The target is a TetR family transcriptional regulator from Pseudomonadota, possibly one domain of it.

Target sequence: MTTKPYHHGELRPALVNAANAIIRESGIEGLSMRRLADQVGVSRTAPYHHFKDKNALLCAIAEMGFKEQNSMTREILDDPENGNSQAVFNRWVRAYIRFAHENPETYDLMYGREIWKGGTPTPSLQQISKASFRLWVELVAKMQAHGVLPDRHSALRTGQASWAALHGMARLLIDGIYIEREDLEEIAETVVDLLTRAPAD

Starting binder: MRGVSRARAQRLYELYVWEGPLDPDSDVTEEELEALERDPEFDALMGRATAEQERAGDDVSFLEAFLDAFDEAQR

Backbone model:
């Protein structure tokens, strides 16, 4: 006799996907481990084998978002033909803003107060979020070395300031504050133009 | 879960894992069960019970592990 039924394929990804769907429909307040189990069609104790509590589940969702962003950044860093042009930087910026637009619930968990102030970020989430910022600073340094971004300030300070601009625009787009969703292309191009403009001598 | 008797805690656990509809005459309402689903203390007890059950294997049932976690939290 088997002790636990599970779906064909991995249960952990199914739980994460169902959690995202529940959050999209009903917000974080509508998510419970019991509702999650019911949605996936497993026993009400089954999710706890993968996530010790709701906080751990939310952290796993945020971690998947950072994995996606890191994959985007690594593709540029590791490909010598994705070199060193404003067009390459523009594609990254557009992908960042598009990710936020298409995954607002995940984006809110990655950078929001639910985990970072109200919850307890897991060690794996802390590690990948720090790695994500380090990869961003490395991309900034590459862009500075090739004249795409100004090099008057360190890669660290330039990375902090430019990320603040990207995050601010993404947040405004998600919240629908002064920015319409159909403006995504123009927003991305304007941000890149501002960040890549050389200072006047 | 503070102030909840052990017998009440066991009853809440049993209703939480129950997959059918609640008895309309139950001493636990759907609203109470929904509140339990969002209770971080209850959620933590379930997670601790699962970890204990996984470590102990067939020596400990999920209910026994839950009540062990509940008893420890009341101390």
């Amino acid at each position: 006799m088997t002790t636990k039924p599970y779906h064909h394929g991995e249960l952990r990804p199914a739980l994460v996907n169902a959690a995202n769907a529940i959050i999209r429909e009903s917000g974080i307040e509508g998510l419970s481990m019991r509702r999650l189990a019911d949605q996936v069609g497993v026993s009400r104790t089954a999710p706890y084998h993968h996530f010790k509590d709701k906080n751990a589940l939310l952290c796993a969702i945020a971690e998947m978002g950072f994995k996606e962003q890191n994959s985007m950044t690594r593709e540029i860093l590791d490909d010598p033909e994705n070199g060193n042009s404003q067009a390459v930087f523009n594609r990254w910026v557009r992908a960042y803003i598009r990710f936020a637009h298409e995954n607002p619930e995940t984006y809110d968990l990655m950078y929001g107060r639910e985990i970072w102030k109200g919850g307890t970020p897991t060690p794996s989430l802390q590690q990948i979020s720090k790695a994500s910022f380090r990869l961003w600073v490395e991309l900034v340094a590459k862009m500075q070395a090739h004249g795409v971004l100004p090099d008057r300030h360190s890669a660290l300070r330039t990375g902090q300031a430019s990320w603040a601009a990207l995050h601010g625009m993404a947040r405004l787009l998600i919240d629908g504050i002064y920015i319409e969703r159909e403006d995504l292309e123009e927003i991305a191009e304007t941000v890149v133009d501002l960040l890549t403009r050389a200072p006047a001598d | 879960m503070r102030g909840v008797s052990r017998a009440r805690a066991q009853r809440l656990y049993e209703l939480y894992v129950w997959e059918g509809p609640l008895d309309p005459d139950s001493d636990v309402t759907e609203e109470e069960l929904e509140a339990l689903e969002r209770d971080p203390e209850f959620d933590a007890l379930m997670g601790r019970a699962t970890a204990e059950q996984e470590r102990a294997g067939d020596d400990v049932s999920f209910l026994e592990a839950f009540l062990d976690a509940f008893d420890e939290a009341q101390r």

Every structure and every effect on binding described here comes from computation, not experiment.

Does the binder mutation pair Y16F/M46W compromise recognition of the target?

Prediction: Yes, recognition is severely compromised. In the starting binder, Y16 hydrogen-bonds with the target's R34, R44 and Y48, and M46 rests against Y48. The candidate cannot be placed reliably on the target, and neither mutation can be blamed alone. The starting binder remains the working design.

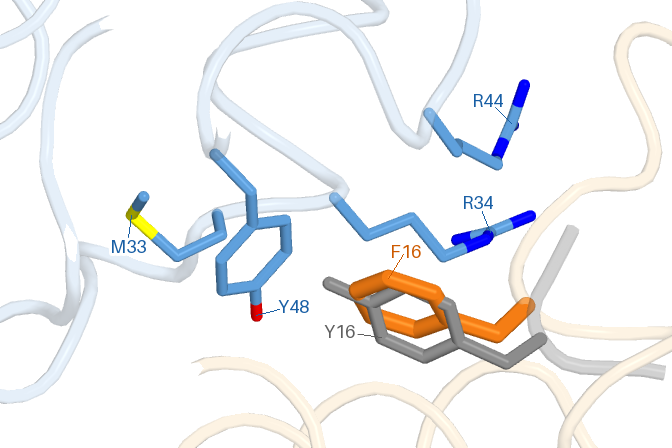
Y16F beside target M33, R34, R44 and Y48, with the old side chain gray, the new one orange and target residues blue. Dashes in these pictures mark polar contacts in a single prediction; the text follows the consensus of the predictions, so the two can differ.

Would L15E/W18S be a step backward for this binder?

Prediction: No, a step forward. Binder position 15 trades a glancing contact with target R34 for one with R44, while loop position 18 keeps its backbone hydrogen bond to R44. An acid near these arginines may help, but the contacts do not clearly explain the gain. Both mutations enter the working design.

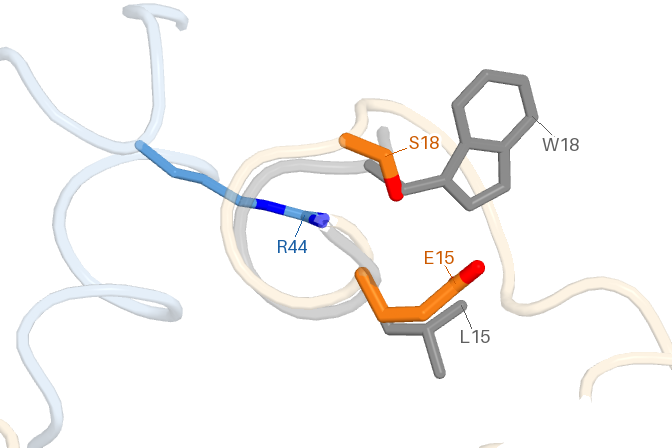
L15E/W18S with target R44.

Is V17S expected to leave the target bound more firmly than the working design does?

Prediction: No, far less firmly. V17, in the binder's first helix, sits against target T45, and with serine no dependable binding arrangement emerges. The smaller, polar side chain may remove useful nonpolar support. Valine stays.

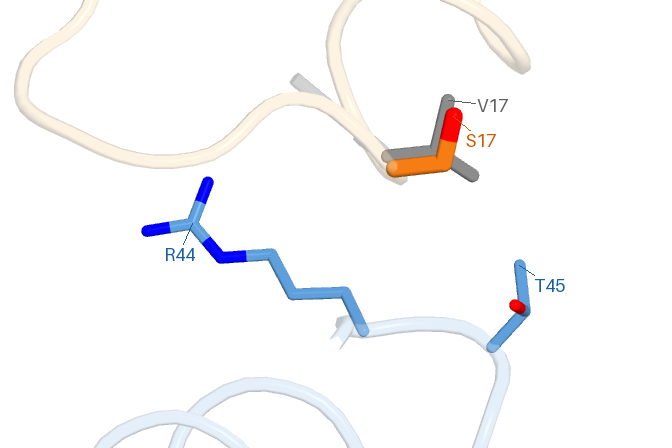
V17S near target R44 and T45.

Does T50Y impair recognition of the target?

Prediction: Yes, greatly. T50, in the binder's third helix, nestles against target Y48 and H49, whereas the tyrosine candidate has no trustworthy fit. A large ring probably needs more room than this spot offers, and the mutation is dropped.

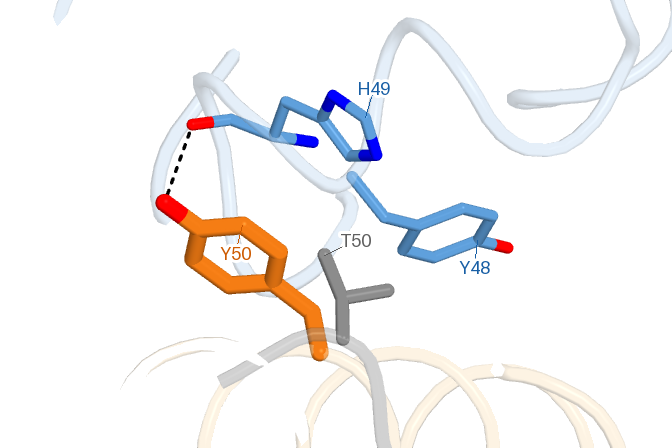
T50Y beside target Y48 and H49.

Would E37D set this binder back?

Prediction: No, it is a large step forward. In the binder's second helix, aspartate gives up glutamate's hydrogen bond to target S32 but still touches S32 and R34 and keeps the salt bridge to R34. Binder E30 gains its own salt bridge to R34, suggesting that the shorter acid lets both carboxylates reach this arginine. E37D is carried forward.

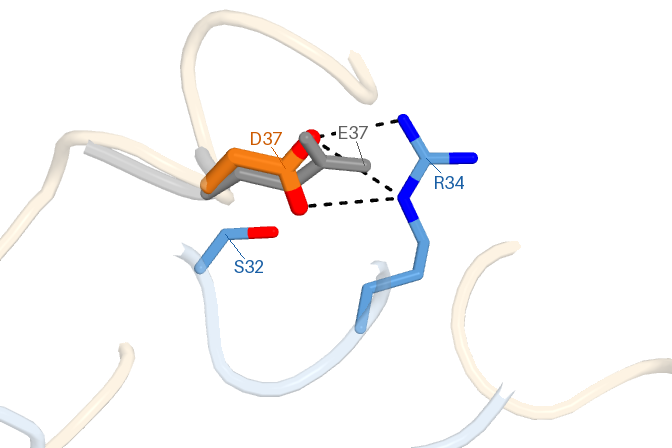
E37D with target S32 and R34.

Does D37R/M46Y give a firmer predicted hold than the working design?

Prediction: No, a much weaker one. The mutations replace the binder's D37, paired with target R34, and M46, which leans on target Y48. No reliable complex results. Repulsion between arginines is plausible, though the bulkier tyrosine could also contribute. Neither is kept.

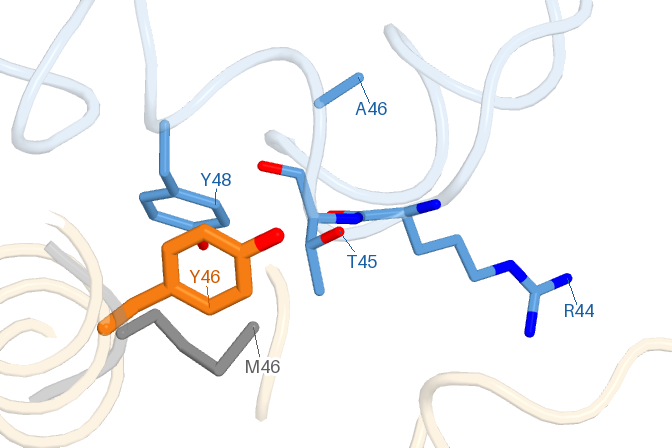
M46Y, overlaid on the earlier design's pose, with target R44, T45, A46 and Y48.

Is recognition of the target compromised by D37Q?

Prediction: Yes, badly. Glutamine hydrogen-bonds to target S32 and still meets R34, but the salt bridges from binder positions 37 and 30 disappear. Binder Y16 rearranges its hydrogen bonds, and V17 loses its packing against target T45. Neutral hydrogen bonding apparently cannot replace the negative charge, so D37 stays.

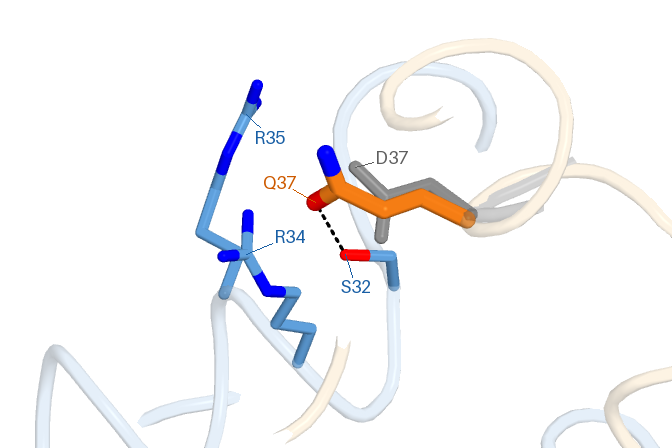
D37Q near target S32, R34 and R35.

Would the binder lose ground with Y16W/T50A?

Prediction: No, it gains ground. Tryptophan loses tyrosine's hydrogen bond to the backbone of target R34, but spreads across M33, R34, R44 and Y48 and retains its own backbone bond to R44. Alanine preserves contact with target Y48 and H49. Binder Q53 gains a hydrogen bond to H49, while V17 eases away from target T45. The broader ring may cover this patch better, though the two mutations' effects cannot be separated. Both join the working design.

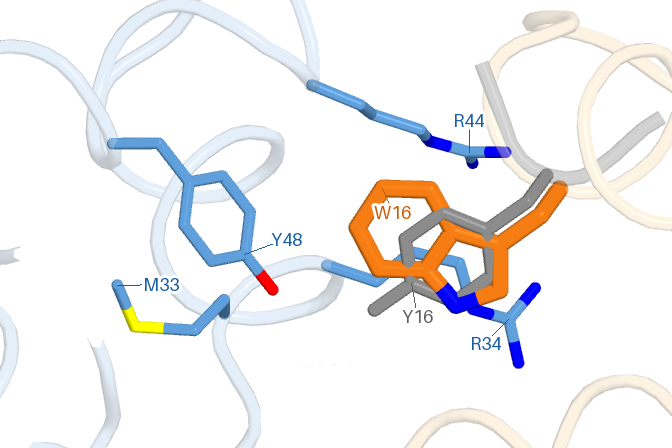
Y16W among target M33, R34, R44 and Y48.

With F62N, is the target predicted to be held more firmly than by the working design?

Prediction: No, about as firmly. F62, in the binder's fourth helix, lies against target T45, which asparagine only grazes. Binder M46 picks up contact with T45, perhaps compensating, although W16 loses its packing with target M33 and Y48, and Q53 its bond to target H49. The working design keeps F62.

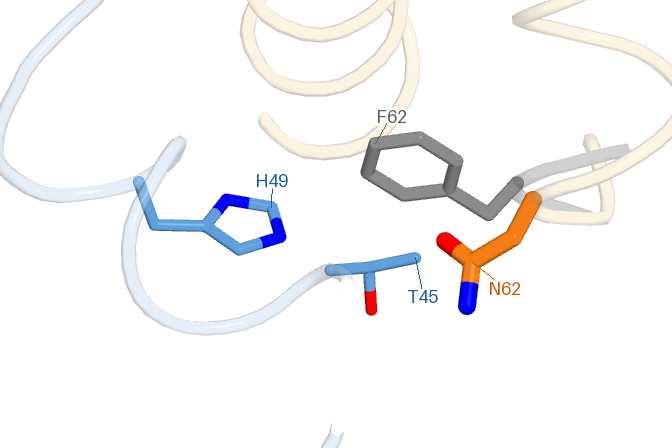
F62N with target T45 and H49.

Does D43W/A50L harm recognition of the target?

Prediction: Yes, severely. D43, in the binder's third helix, touches target D53 and hydrogen-bonds to Y48 and the backbone of K54, while A50 fits against target Y48 and H49. With both enlarged, the binder's placement becomes uncertain. Lost hydrogen bonds, crowding or both could be responsible. The pair is set aside.

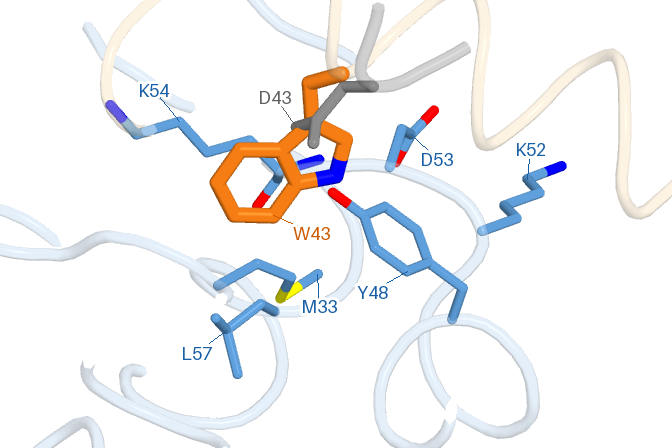
D43W among target M33, Y48, K52, D53, K54 and L57.

Would D37R/F62I be a step backward?

Prediction: Yes, modelled binding worsens sharply. The candidate lacks the acid that pairs with target R34 and the ring that meets T45, and it finds no convincing position. Since position 62 tolerates asparagine, the charge reversal is the likelier cause. The working design is unchanged.

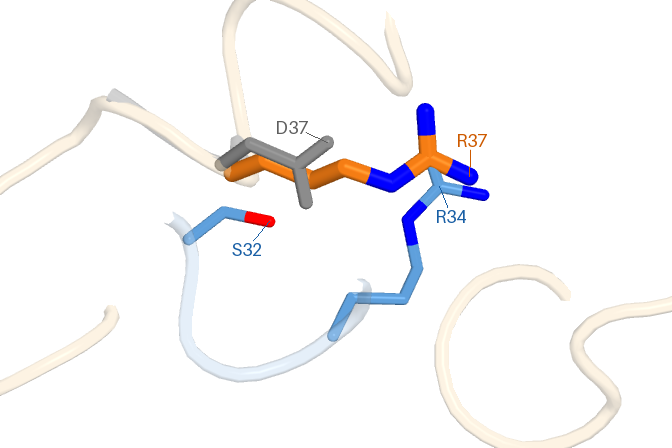
D37R, superimposed on the earlier design's pose, with target S32 and R34.

Is D37R/F62R expected to grip the target more tightly than the working design?

Prediction: No, far less tightly. Arginines now replace the binder residues facing target R34 and T45, and no credible arrangement is found. Added positive charge probably suits this arginine-bearing surface poorly, though neither mutation is tested alone. Both are discarded.

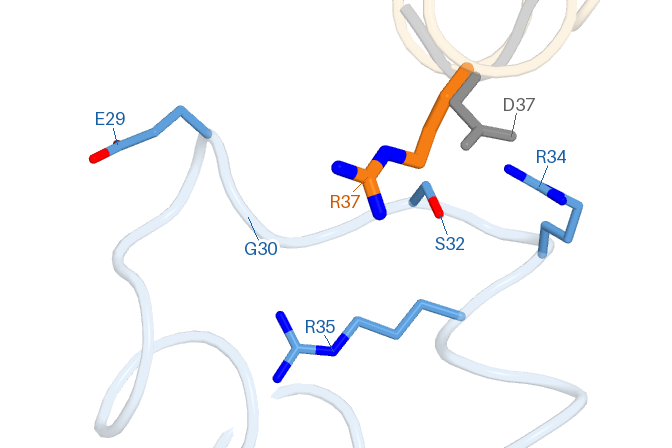
D37R, laid onto the earlier design's pose, with target E29, G30, S32, R34 and R35.

Does E54S compromise recognition of the target?

Prediction: No, recognition is essentially unaffected. E54, in the binder's third helix, both rests against and hydrogen-bonds to target H49. Serine keeps a hydrogen bond, suggesting that glutamate's length and charge are dispensable here. With no clear gain, E54 remains.

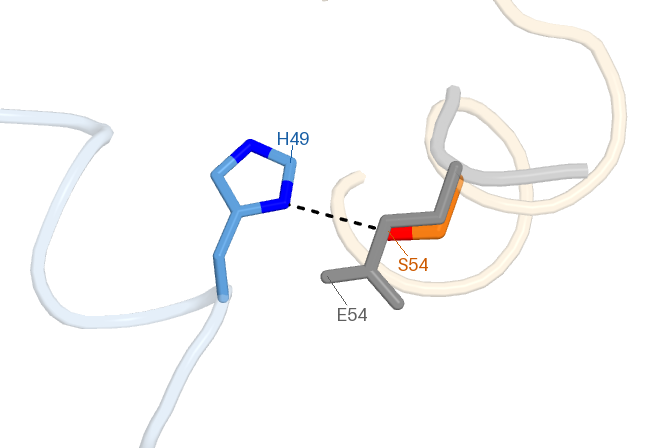
E54S beside target H49.

Would E19S be a setback for this binder?

Prediction: No, more like standing still. The binder's loop residue E19 only brushes target V42, S43 and R44, and serine skims R44 alone. Such marginal contact probably leaves little to lose. The working design retains E19.

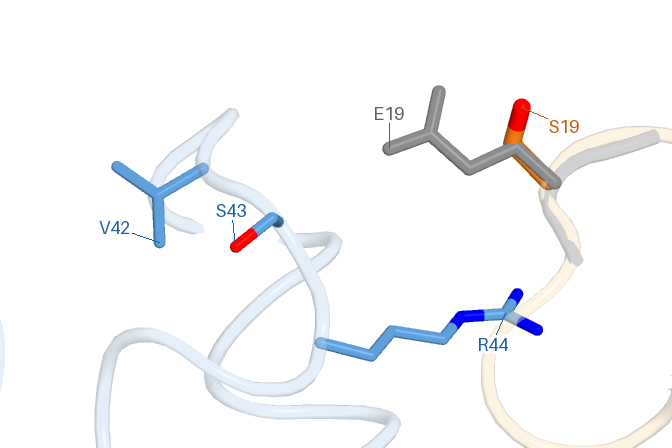
E19S near target V42, S43 and R44.

Does D43M/E54R strengthen predicted binding relative to the working design?

Prediction: No, it weakens it greatly. Methionine lies against target Y48 and K54 but lacks aspartate's hydrogen bonds to them. Arginine bonds to the backbone of target H49, and binder W16 loses its packing with Y48. The missing bonds at position 43 are a likely cause, although arginine's charge may also matter. Neither mutation is adopted.

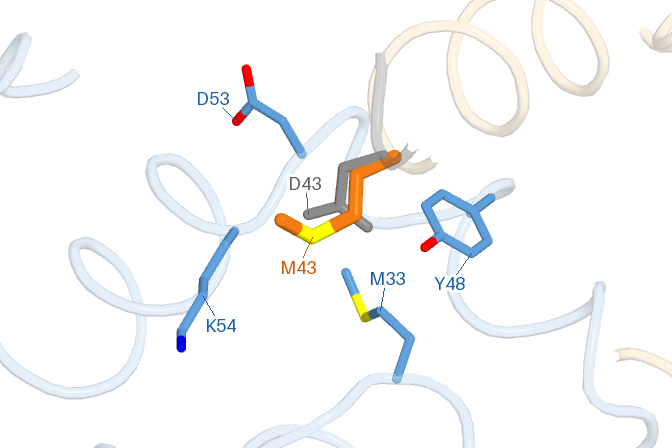
D43M with target M33, Y48, D53 and K54.

Does recognition of the target suffer with E19I/E54D?

Prediction: No, it stays about the same. Isoleucine makes only faint contact with target R44, aspartate maintains a hydrogen bond to H49, and binder Y13 newly meets target T45. Both mutated positions again appear tolerant, and the working design stands.

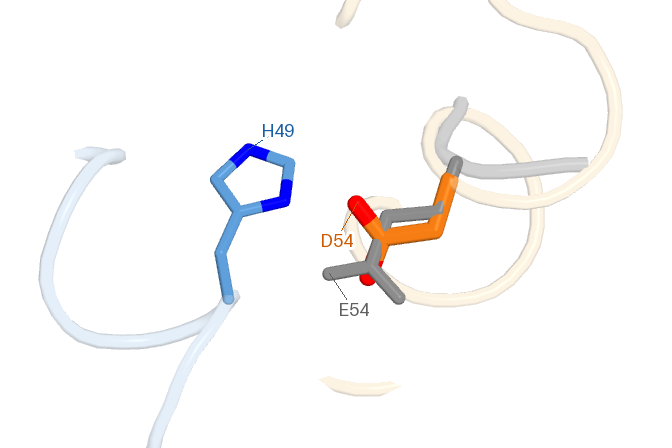
E54D beside target H49.

Would V17M/D37R move this binder backward?

Prediction: Yes, computed binding is much worse. Methionine settles against target T45 and bonds through its backbone to R44, but the new arginine puts positive charge next to target R34. The salt bridges from binder positions 30 and 37 vanish, and W16 loses its contact with target M33 and its backbone bond to R44. New backbone bonds from binder W16 and S18 to R34 seem insufficient to offset these changes. The pair is not kept.

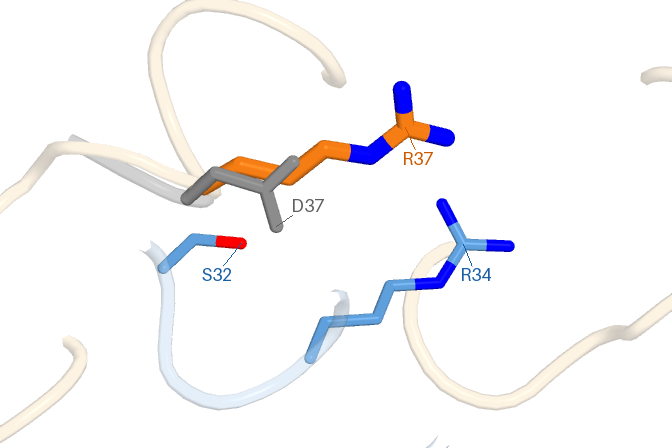
D37R with target S32 and R34.

The best design overall carries L15E/Y16W/W18S/E37D/T50A. It has a confidently modelled interface and is predicted to bind far better than the starting binder.

Final binder: MRGVSRARAQRLYEEWVSEGPLDPDSDVTEEELEALDRDPEFDALMGRAAAEQERAGDDVSFLEAFLDAFDEAQR

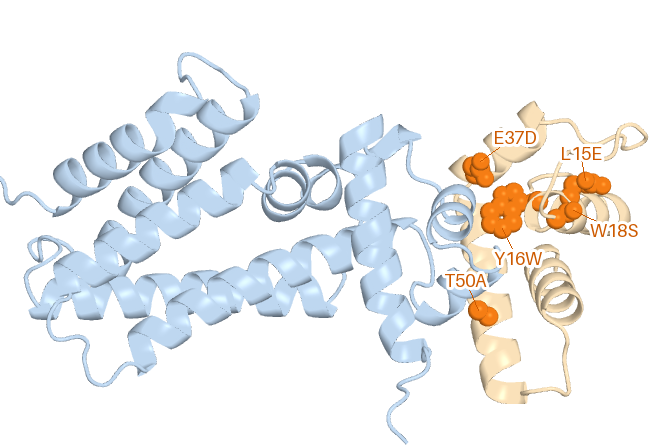
The whole final complex, with the target pale blue, the binder pale orange and side chains that differ from the start as orange spheres.

The predictions favor a binder that offers negative charge to target R34. Aspartate at binder position 37, accompanied by E30, is the clearest preference, well ahead of glutamate or glutamine. They also favor tryptophan at 16, spanning target M33, R34, R44 and Y48, together with a small alanine at 50 against Y48 and H49, though that benefit is seen only for the pair. Binder D43 supplies hydrogen bonds to target Y48 and K54, with M46 adding nonpolar contact, and the backbone at binder positions 16 and 18 engages target R44.

Binder positions 19, 54 and 62 look more forgiving, with glutamate, aspartate or serine at 54 each bonding to target H49. The predictions argue against a neutral or positive residue at 37, bulky residues at 50, hydrophobic replacements for D43 and serine at 17, although several of these warnings rest on paired mutations.